# Antibody changes at the interface with a YgiT-type zinc finger protein

Target, an Enterococcus YgiT-type zinc finger protein or one domain of it: MYCANCKKEMKDSTTKMEAPGKESTVEVVNIPSSICPNCEAQVVDSITAALVYKSAKKCKEATLDFDKLSGIGIMAGKLSK

Starting antibody Fv: VH: QVQLVQSGAEVKKPGSSVKVSCKASGGDSDVYTISWVRQAPGQGLEWMGWIFISLGFINYAQKFQGRVIITADESSNTAYMELNSLKSEDTAVYYCAKTEIDVEDDEDDLDVELREIWGQGTMVTVSS VL: DIVLTQTPLSLPVSLGDQASISCRSSQSLLGRYGILNLHWYLQKPGQSPKLLIYKASSRASGVPDRFSGSGSGTDFTLKISRVEAEDLGVYFCSQDFQGGLVTFGAGTKLELK

Modelled complex:
């Protein structure tokens, strides 16, 4: 996958987003993403975005670590290959 | 019950811009994307980008980065696609599509259901 | 760059025939969550596209069970067990594997002989 702005190959990475939490805004960290190494443009798939939103909505803390979300489906994705 | 109604057909000159609206009615999910896809006469489908409304997060197709602006007004349930610096090859029917994403994380698997509906299309003709 | 190659590009049938349409990806579409990120659409003449099958094999709401999808990481098939007149049109496969960036196959026209 190539960055639209820079024409460079995108790298697997993580990102962070602010999302509405249960009581206040939550910063969700370690979100799987693809990033341009030059301009830092980021792409996040729609299922990941849905998980960010649904998980943050239940969260009372100021920060939510995407890597700590439990569930066999998420763990299965990390274990494949 | 979900319906998407798009703004009407437009005739534009090269170098101008067009802004197409997509108003959603019905539906009970706040976990969804609005995608924009175009189809030139007699040709296939070309994805332009999507917005995850409740996060305001946007993915743009590489080809349109820098020329397309996707926005939404959550209070009116309306998404917008603006395409700038129009050329004759931008003549196409422009579609919006709403995809509701229902994710359930059970102990054995991640269960994902999609519900998707398309707008009626908006013909944009670019000619001098 | 993920390329989707559909075959055939035109599929003439008689009503009641079984039909099979192939979509081949230039790389695996097995995604982050164990999900095959391949979807099928039907565009009937004069209409917007409609989602038929998502995640390779899941039927969208309201899609008859004569439609089935199958496949593995690179090779995918849409089957119609008994073609009806309402099934005529152009079928597209699509992928959203890499960061949710979407591409479409060129389409397969299902048409009467």
């Amino acid at each position: 996958m190539y960055c639209a702005n820079c024409k460079k190959e995108m790298k697997d990475s993580t990102t962070k987003m602010e999302a509405p939490g249960k009581e206040s805004t939550v910063e969700v960290v370690n979100i799987p993403s693809s990033i341009c190494p030059n301009c830092e443009a980021q792409v996040v798939d729609s299922i990941t975005a849905a998980l960010v939103y649904k998980s943050a909505k239940k969260c009372k803390e100021a920060t939510l670590d995407f890597d700590k979300l439990s569930g066999i489906g998420i763990m299965a994705g990390k274990l494949s290959k | 019950q979900v319906q998407l109604v798009q703004s009407g057909a437009e005739v534009k000159k090269p170098g101008s811009s067009v802004k197409v609206s997509c108003k959603a009615s019905g539906g009970d999910s706040d976990v969804y994307t609005i995608s924009w896809v175009r189809q030139a006469p007699g040709q296939g489908l070309e994805w332009m980008g999507w917005i995850f409304i409740s996060l305001g997060f946007i993915n743009y197709a590489q080809k349109f980065q820098g020329r397309v602006i996707i926005t939404a007004d959550e209070s009116s349930n309306t998404a917008y696609m603006e395409l700038n610096s129009l050329k004759s090859e931008d003549t196409a029917v422009y579609y919006c599509a709403k995809t509701e994403i229902d994710v359930e994380d059970d102990e054995d698997d991640l269960d994902v259901e999609l519900r998707e509906i398309w707008g009626q299309g908006t013909m944009v003709t670019v000619s001098s | 760059d993920i390329v989707l190659t559909q075959t055939p590009l035109s599929l003439p049938v008689s009503l009641g025939d079984q039909a099979s349409i192939s979509c081949r990806s230039s790389q695996s579409l097995l995604g982050r969550y164990g999900i095959l990120n391949l979807h099928w659409y039907l565009q009937k003449p004069g209409q917007s596209p409609k989602l038929l099958i998502y995640k390779a094999s899941s039927r969208a709401s309201g899609v008859p069970d004569r439609f089935s999808g199958s496949g593995s990481g690179t090779d995918f098939t849409l089957k119609i067990s008994r073609v009806e007149a309402e099934d005529l049109g152009v079928y597209f496969c699509s992928q959203d594997f890499q960061g949710g960036l979407v591409t479409f196959g060129a389409g397969t026209k299902l048409e009467l002989k």

The site centers on the target's S46–K57 helical stretch and the V43–D45 segment before it. Binder residues are labeled heavy or light and numbered sequentially along each chain. All structures and binding effects are computed, and none is measured. Each candidate is compared with the parent, the best design so far.

## 1. Heavy F52L + light Y33W + light L101Y

Heavy F52 (CDR-H2) rests against target A49, A50 and Y53. Light Y33 (CDR-L1) touches I47, L51 and I74 and hydrogen-bonds to T48, while light L101 (CDR-L3) meets M1 and V43. Together, the changes give a predicted affinity that is badly compromised.

The tryptophan adds contacts and the tyrosine keeps its predecessor's, but the leucine reaches only A49. Reduced helix coverage may be the cost.

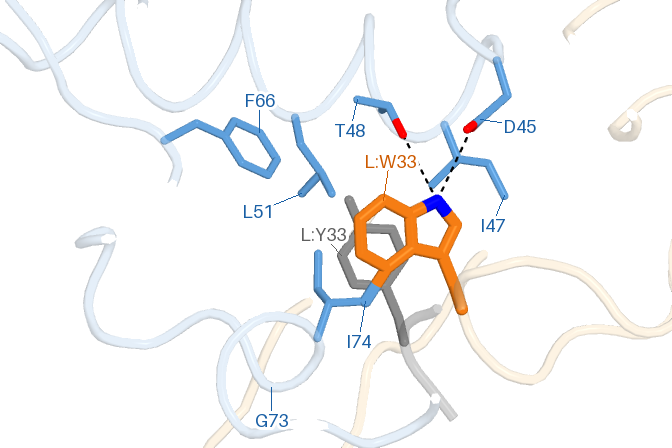
Light Y33W near D45, T48 and F66, with the old side chain gray, the new one orange and target residues blue. Only one of the repeated predictions is pictured each time, with dashes for its possible hydrogen bonds; a bond that most other predictions lack is treated as absent in the text.

## 2. Light G99Q

Light G99 (CDR-L3) grazes target V43, V44 and D45. The change seems to do nothing for predicted binding. Glutamine sits more firmly against that segment, apparently filling space without benefit.

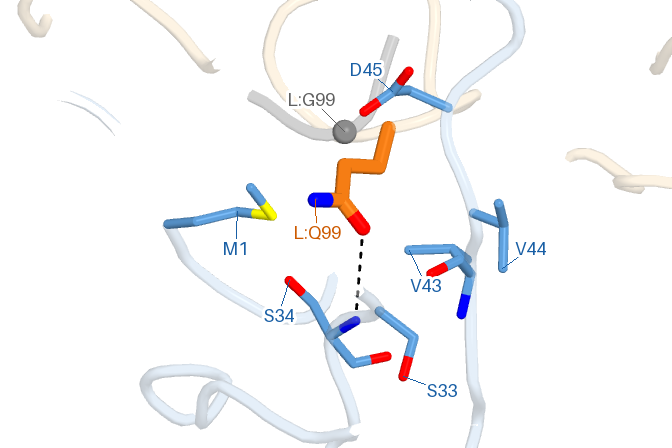
Light G99Q beside target V43, V44 and D45.

## 3. Heavy F52Y + heavy D106S

Heavy F52 covers target A49, A50 and Y53, and heavy D106 (CDR-H3) brushes G71 and I72. In the calculation, the pair appears to compromise binding.

The tyrosine hydrogen-bonds to the S46 backbone but leaves A50 and Y53, and heavy N59 loses its bond to V44. The serine stays marginal. A hydroxyl may suit this nonpolar patch poorly.

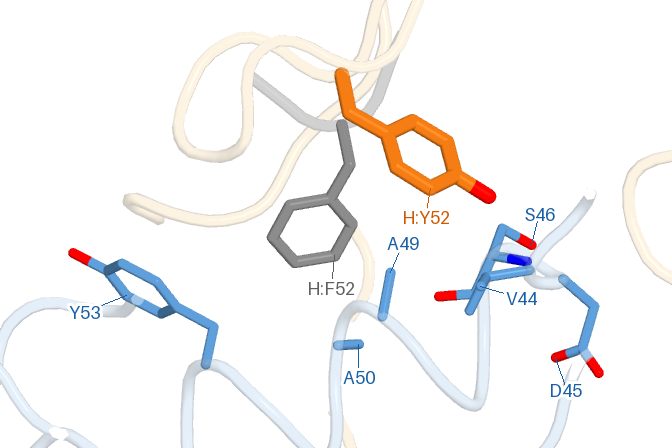
Heavy F52Y near target S46, A49, A50 and Y53.

## 4. Heavy I53P + heavy D109G + heavy L114Y

Heavy I53 (CDR-H2) and heavy L114 (CDR-H3) have no lasting target contact, and heavy D109 skims G73. If these changes are introduced, binding is expected to improve. This candidate becomes the parent.

The tyrosine only brushes S46 and I47, while light F97 gains target M1. Contacts explain little here, though proline and glycine may favor useful loop shapes.

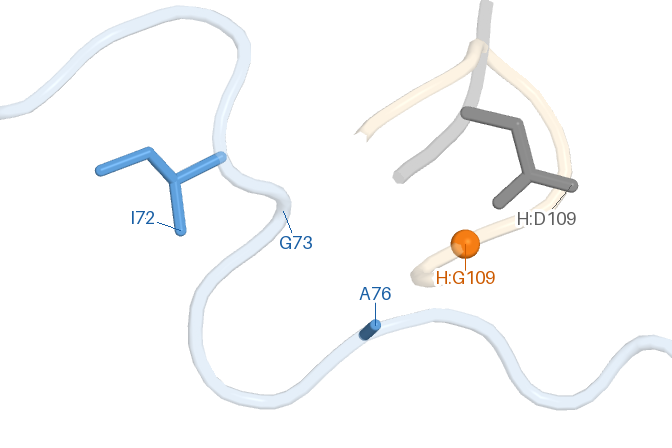
Heavy D109G near target I72, G73 and A76.

## 5. Light F97V + light G99P

In CDR-L3, light F97 touches target M1 and light G99 grazes V43–D45. The modeled complex suggests that the pair leaves binding about the same. Valine loses M1 while proline settles against V43–D45, so the effects may be small or may cancel.

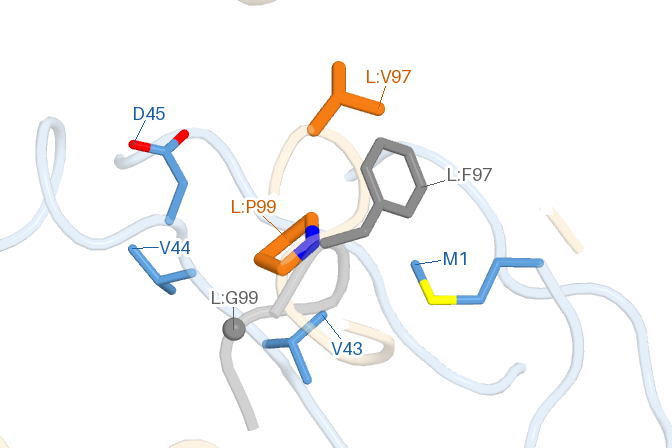
Light F97V and light G99P near target M1 and V43–D45.

## 6. Heavy F52W + heavy S54A

Heavy F52 lies against target A49, A50 and Y53, and heavy S54 also meets Y53. The pair gives a sharply lower predicted affinity.

Alanine keeps Y53, but tryptophan trades it for S46, and heavy W50, heavy L55 and heavy F57 each lose contact. The larger ring may crowd its neighbors.

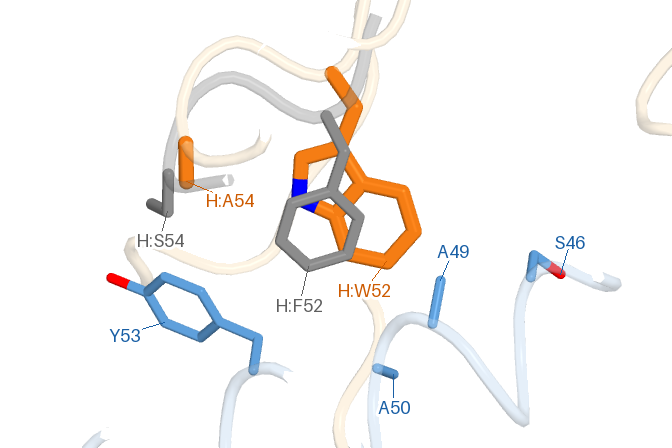
Heavy F52W and heavy S54A near target S46, A50 and Y53.

## 7. Heavy D102N + heavy L110S

In CDR-H3, heavy D102 brushes target K54 and heavy L110 touches L51. The changes seem to make no difference to modeled binding. Asparagine makes no lasting contact, and serine hydrogen-bonds to the I74 backbone, perhaps offsetting the lost nonpolar contact.

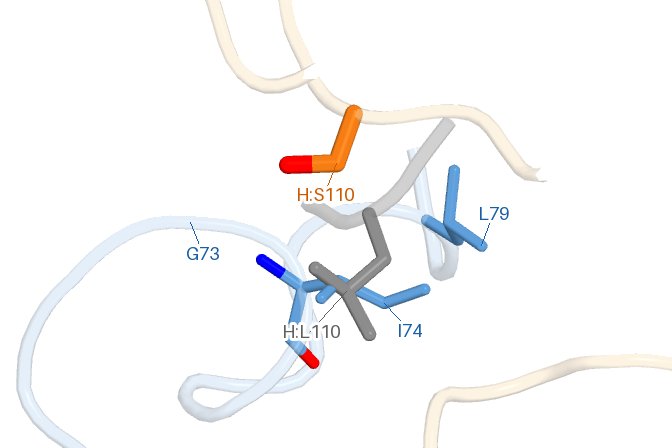
Heavy L110S near target G73 and I74, with the old binder overlaid on the new pose.

## 8. Light G100N

Light G100 (CDR-L3) just reaches target V43. In the calculation, the change appears neutral. Asparagine meets M1 instead, and a chain terminus may be too mobile to offer much.

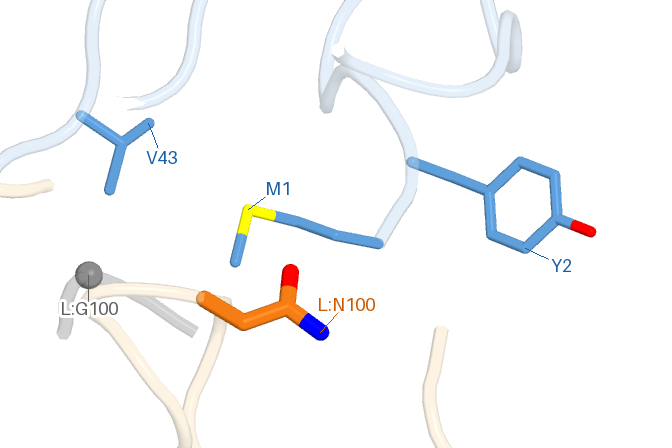
Light G100N near target M1 and V43, with the old binder overlaid on the new pose.

## 9. Heavy R115K

Heavy R115 (CDR-H3) has no stable target contact. With lysine there, binding is expected to stay about the same. The charge is preserved and still has no target partner.

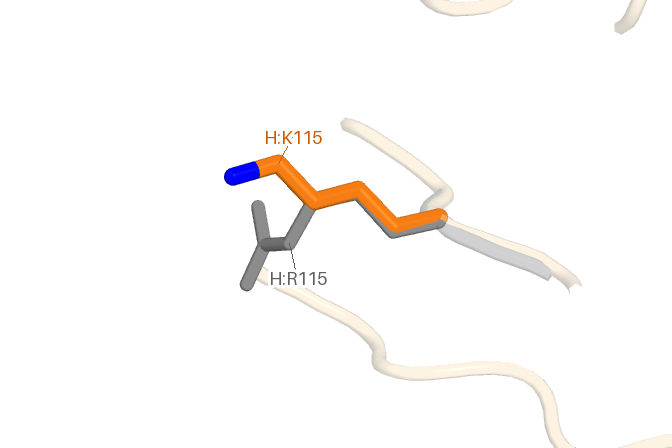
Heavy R115K, with no target residue close enough to draw.

## 10. Heavy T33V + heavy D105E

Heavy T33 (CDR-H1) grazes target S46. Heavy D105 (CDR-H3) touches I72 and G73, hydrogen-bonding to the G73 backbone. The model suggests essentially unchanged binding. Valine remains marginal, and glutamate bonds to the G71 and I72 backbone, probably an even exchange.

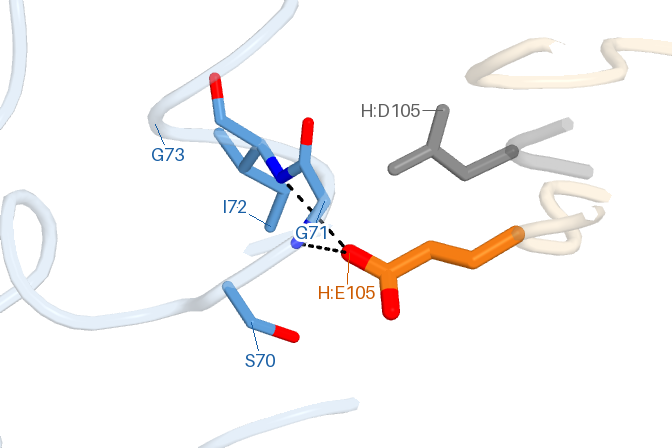
Heavy D105E beside target G71, I72 and G73.

## 11. Heavy D30I + light G99Q

Heavy D30 (CDR-H1) hydrogen-bonds to target Y53 and forms a salt bridge with K57. Light G99 skims V43–D45. Together, the changes give a much weaker predicted affinity.

Isoleucine still touches Y53 but cannot make either polar interaction. Since light G99Q alone is neutral on the starting design, losing the aspartate is the likely cause.

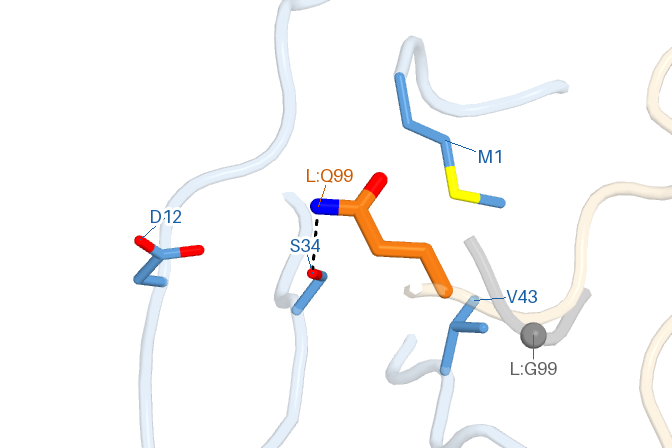
Light G99Q near target M1 and V43, with the old binder overlaid on the new pose.

## 12. Heavy D106S

Heavy D106 has no lasting target contact in this parent. The change seems to do nothing to predicted binding, and serine is equally unengaged. This points to heavy F52Y as the liability in candidate 3, although the parent differs.

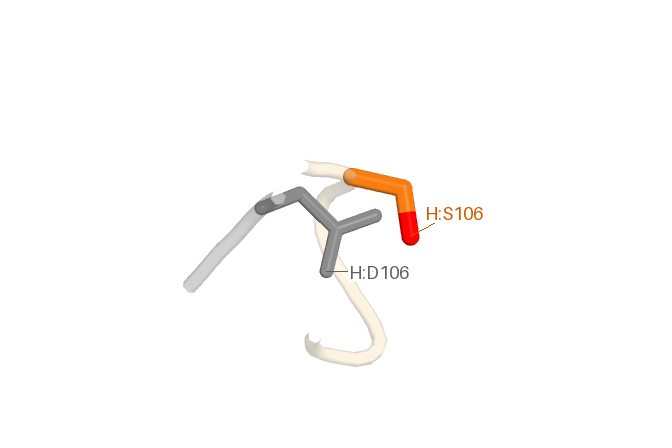
Heavy D106S, with no target residue within drawing range.

## 13. Heavy F57Y

Heavy F57 (CDR-H2) rests against target M17 and V44. In the calculation, the change appears to boost binding, and it is carried forward.

Tyrosine keeps those contacts and adds a hydrogen bond to the V44 backbone. The hydroxyl probably satisfies an available polar group without disturbing the ring's fit.

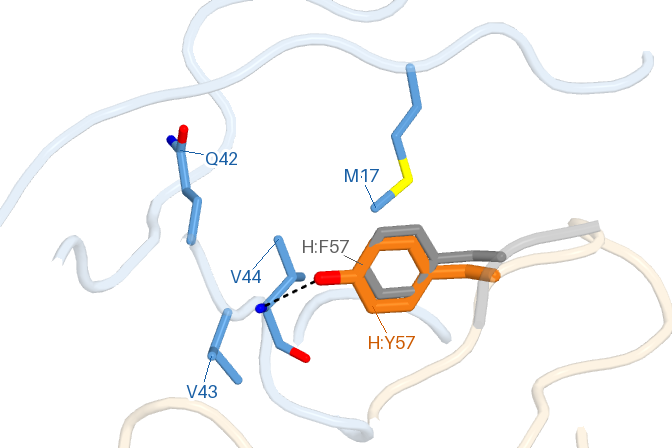
Heavy F57Y beside target M17 and V44.

## 14. Heavy E104Y + light G34S

Neither heavy E104 (CDR-H3) nor light G34 (CDR-L1) holds a target contact in the parent. If both are changed, binding is expected to improve. This candidate becomes the parent.

Neither new residue engages the target steadily, but light R32 gains a salt bridge with target D12. An indirect effect on loop position is plausible, and it cannot be assigned to either change.

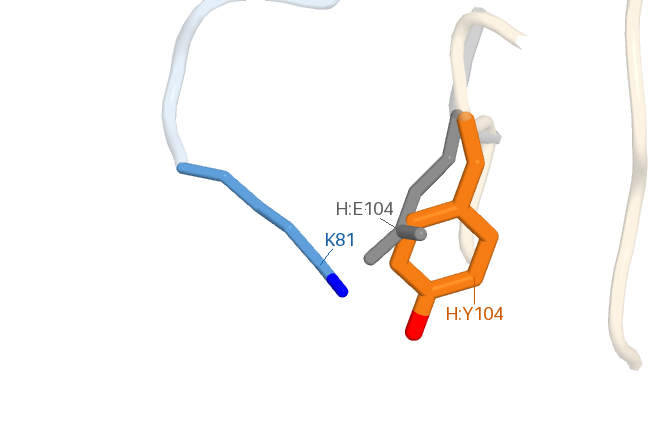
Heavy E104Y near target K81.

## 15. Heavy L55S + heavy V103L + heavy L110I

Heavy L55 (CDR-H2) spans target M17, A19, A49 and Y53. Heavy V103 and heavy L110 both touch L51, and the valine's backbone hydrogen-bonds to K54. The modeled complex suggests that the combination greatly loosens binding.

Serine hydrogen-bonds to Y53 but abandons the rest of the patch. Leucine loses the K54 bond, and isoleucine moves to M75. Lost nonpolar burial may contribute, but no change is isolated.

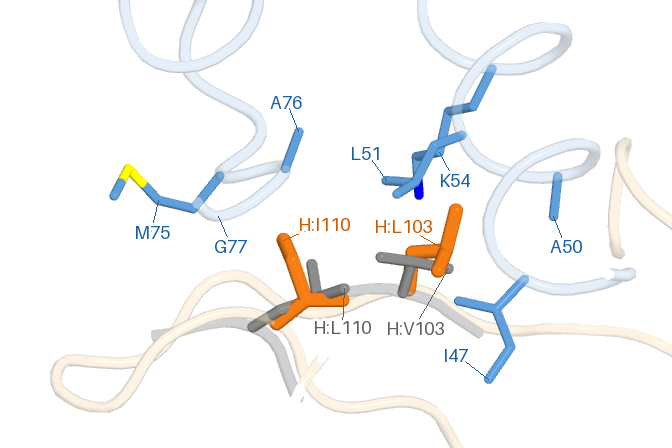
Heavy V103L and heavy L110I near target L51, K54 and M75.

## 16. Heavy Y57R + heavy V103T + light Y33F

Heavy Y57 touches target M17 and hydrogen-bonds to the V44 backbone, while heavy V103 meets L51 and K54. Light Y33 touches I47, L51 and M75 and hydrogen-bonds to T48. The changes give a predicted affinity that is severely compromised.

Arginine bonds to the Q42 backbone instead, phenylalanine cannot bond to T48, and threonine adds a K54 bond beside nonpolar L51. Losing the tyrosine hydroxyls is one plausible cause.

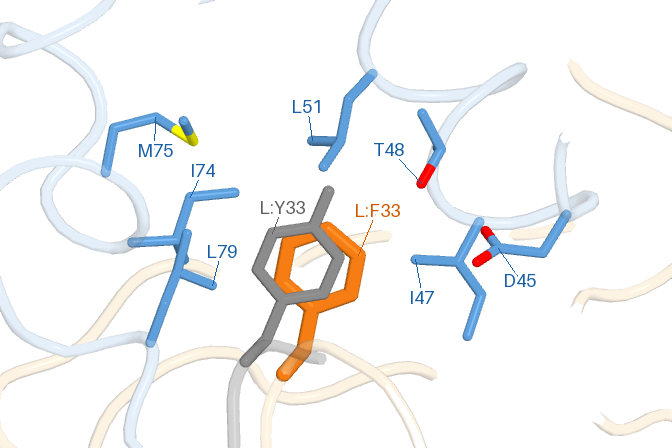
Light Y33F near target I47, T48 and L51.

## 17. Heavy I101V

Heavy I101 (CDR-H3) lies against target S46 and A50. The change seems to leave computed binding about level. The shorter valine keeps A50, suggesting that the S46 contact is dispensable.

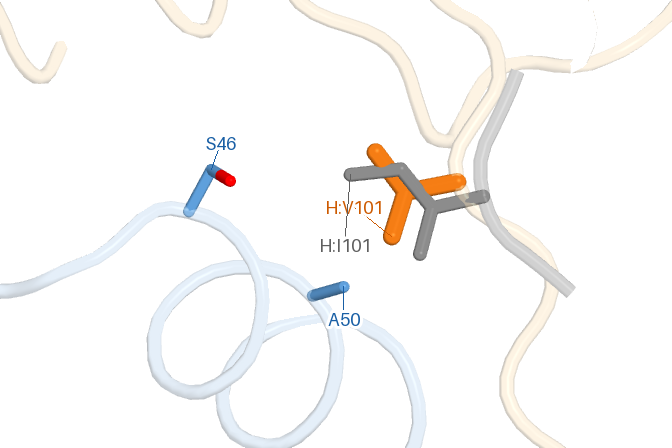
Heavy I101V beside target S46 and A50.

## 18. Heavy V31Y + heavy V103R + light I35W

Heavy V31 (CDR-H1) touches target A50, Y53 and K54, heavy V103 meets L51 and K54, and light I35 (CDR-L1) touches I47. In the calculation, the combination appears to compromise binding severely.

The pose shifts. Tryptophan extends to I74–A76, but tyrosine loses A50, arginine disengages, and light R32 loses its salt bridge to D12. Added bulk, or positive charge near K54, may be responsible.

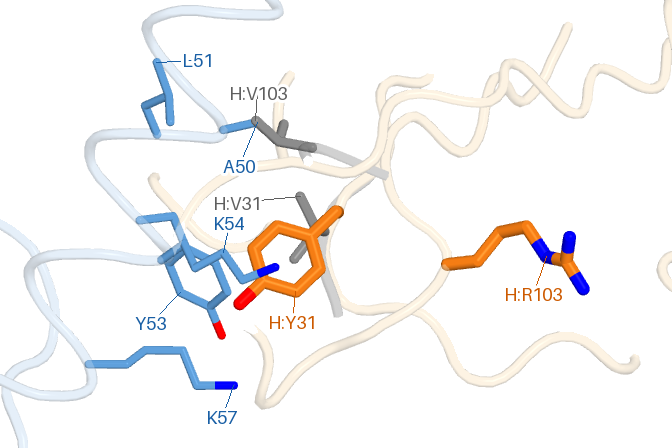
Heavy V31Y and heavy V103R near target A50, L51 and K54.

## The final design

The best design is candidate 14: VH: QVQLVQSGAEVKKPGSSVKVSCKASGGDSDVYTISWVRQAPGQGLEWMGWIFPSLGYINYAQKFQGRVIITADESSNTAYMELNSLKSEDTAVYYCAKTEIDVYDDEDGLDVEYREIWGQGTMVTVSS VL: DIVLTQTPLSLPVSLGDQASISCRSSQSLLGRYSILNLHWYLQKPGQSPKLLIYKASSRASGVPDRFSGSGSGTDFTLKISRVEAEDLGVYFCSQDFQGGLVTFGAGTKLELK

It carries heavy I53P + F57Y + E104Y + D109G + L114Y and light G34S. It is predicted to bind far better than the start, with a confidently modeled interface.

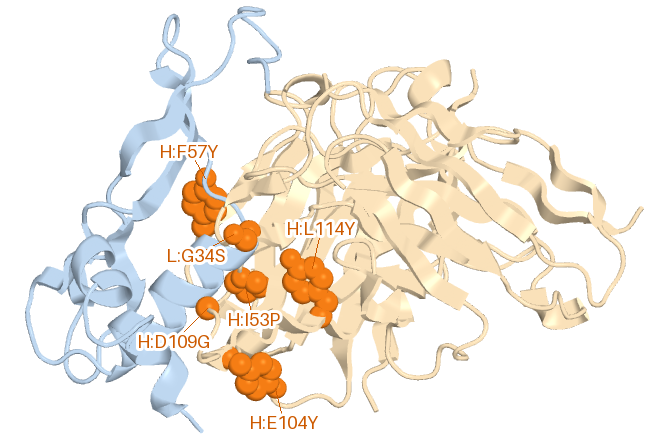
The final complex, with the target pale blue, the binder pale orange and changed side chains as orange spheres.

## What the target wants

The predictions favor close nonpolar coverage of target I47, A49, A50, L51 and Y53. That means phenylalanine at heavy 52, leucine at heavy 55, and compact aliphatic residues at heavy 31, 101 and 103. Much of this evidence comes from combined changes, so individual preferences remain inferences.

Around that patch, they favor matched polar groups: aspartate at heavy 30 for target Y53 and K57, tyrosine at light 33 for T48, and tyrosine at heavy 57 for the V44 backbone, the only gain traced to a single change. Light R32, never varied, pairs with target D12 and D45.

Heavy 106 and 115 and light 99 and 100 tolerate the changes tried alone, without predicted gain. The models argue against crowding the helix or trading its nonpolar cover for a hydrogen bond, and added contacts alone do not assure tighter predicted binding.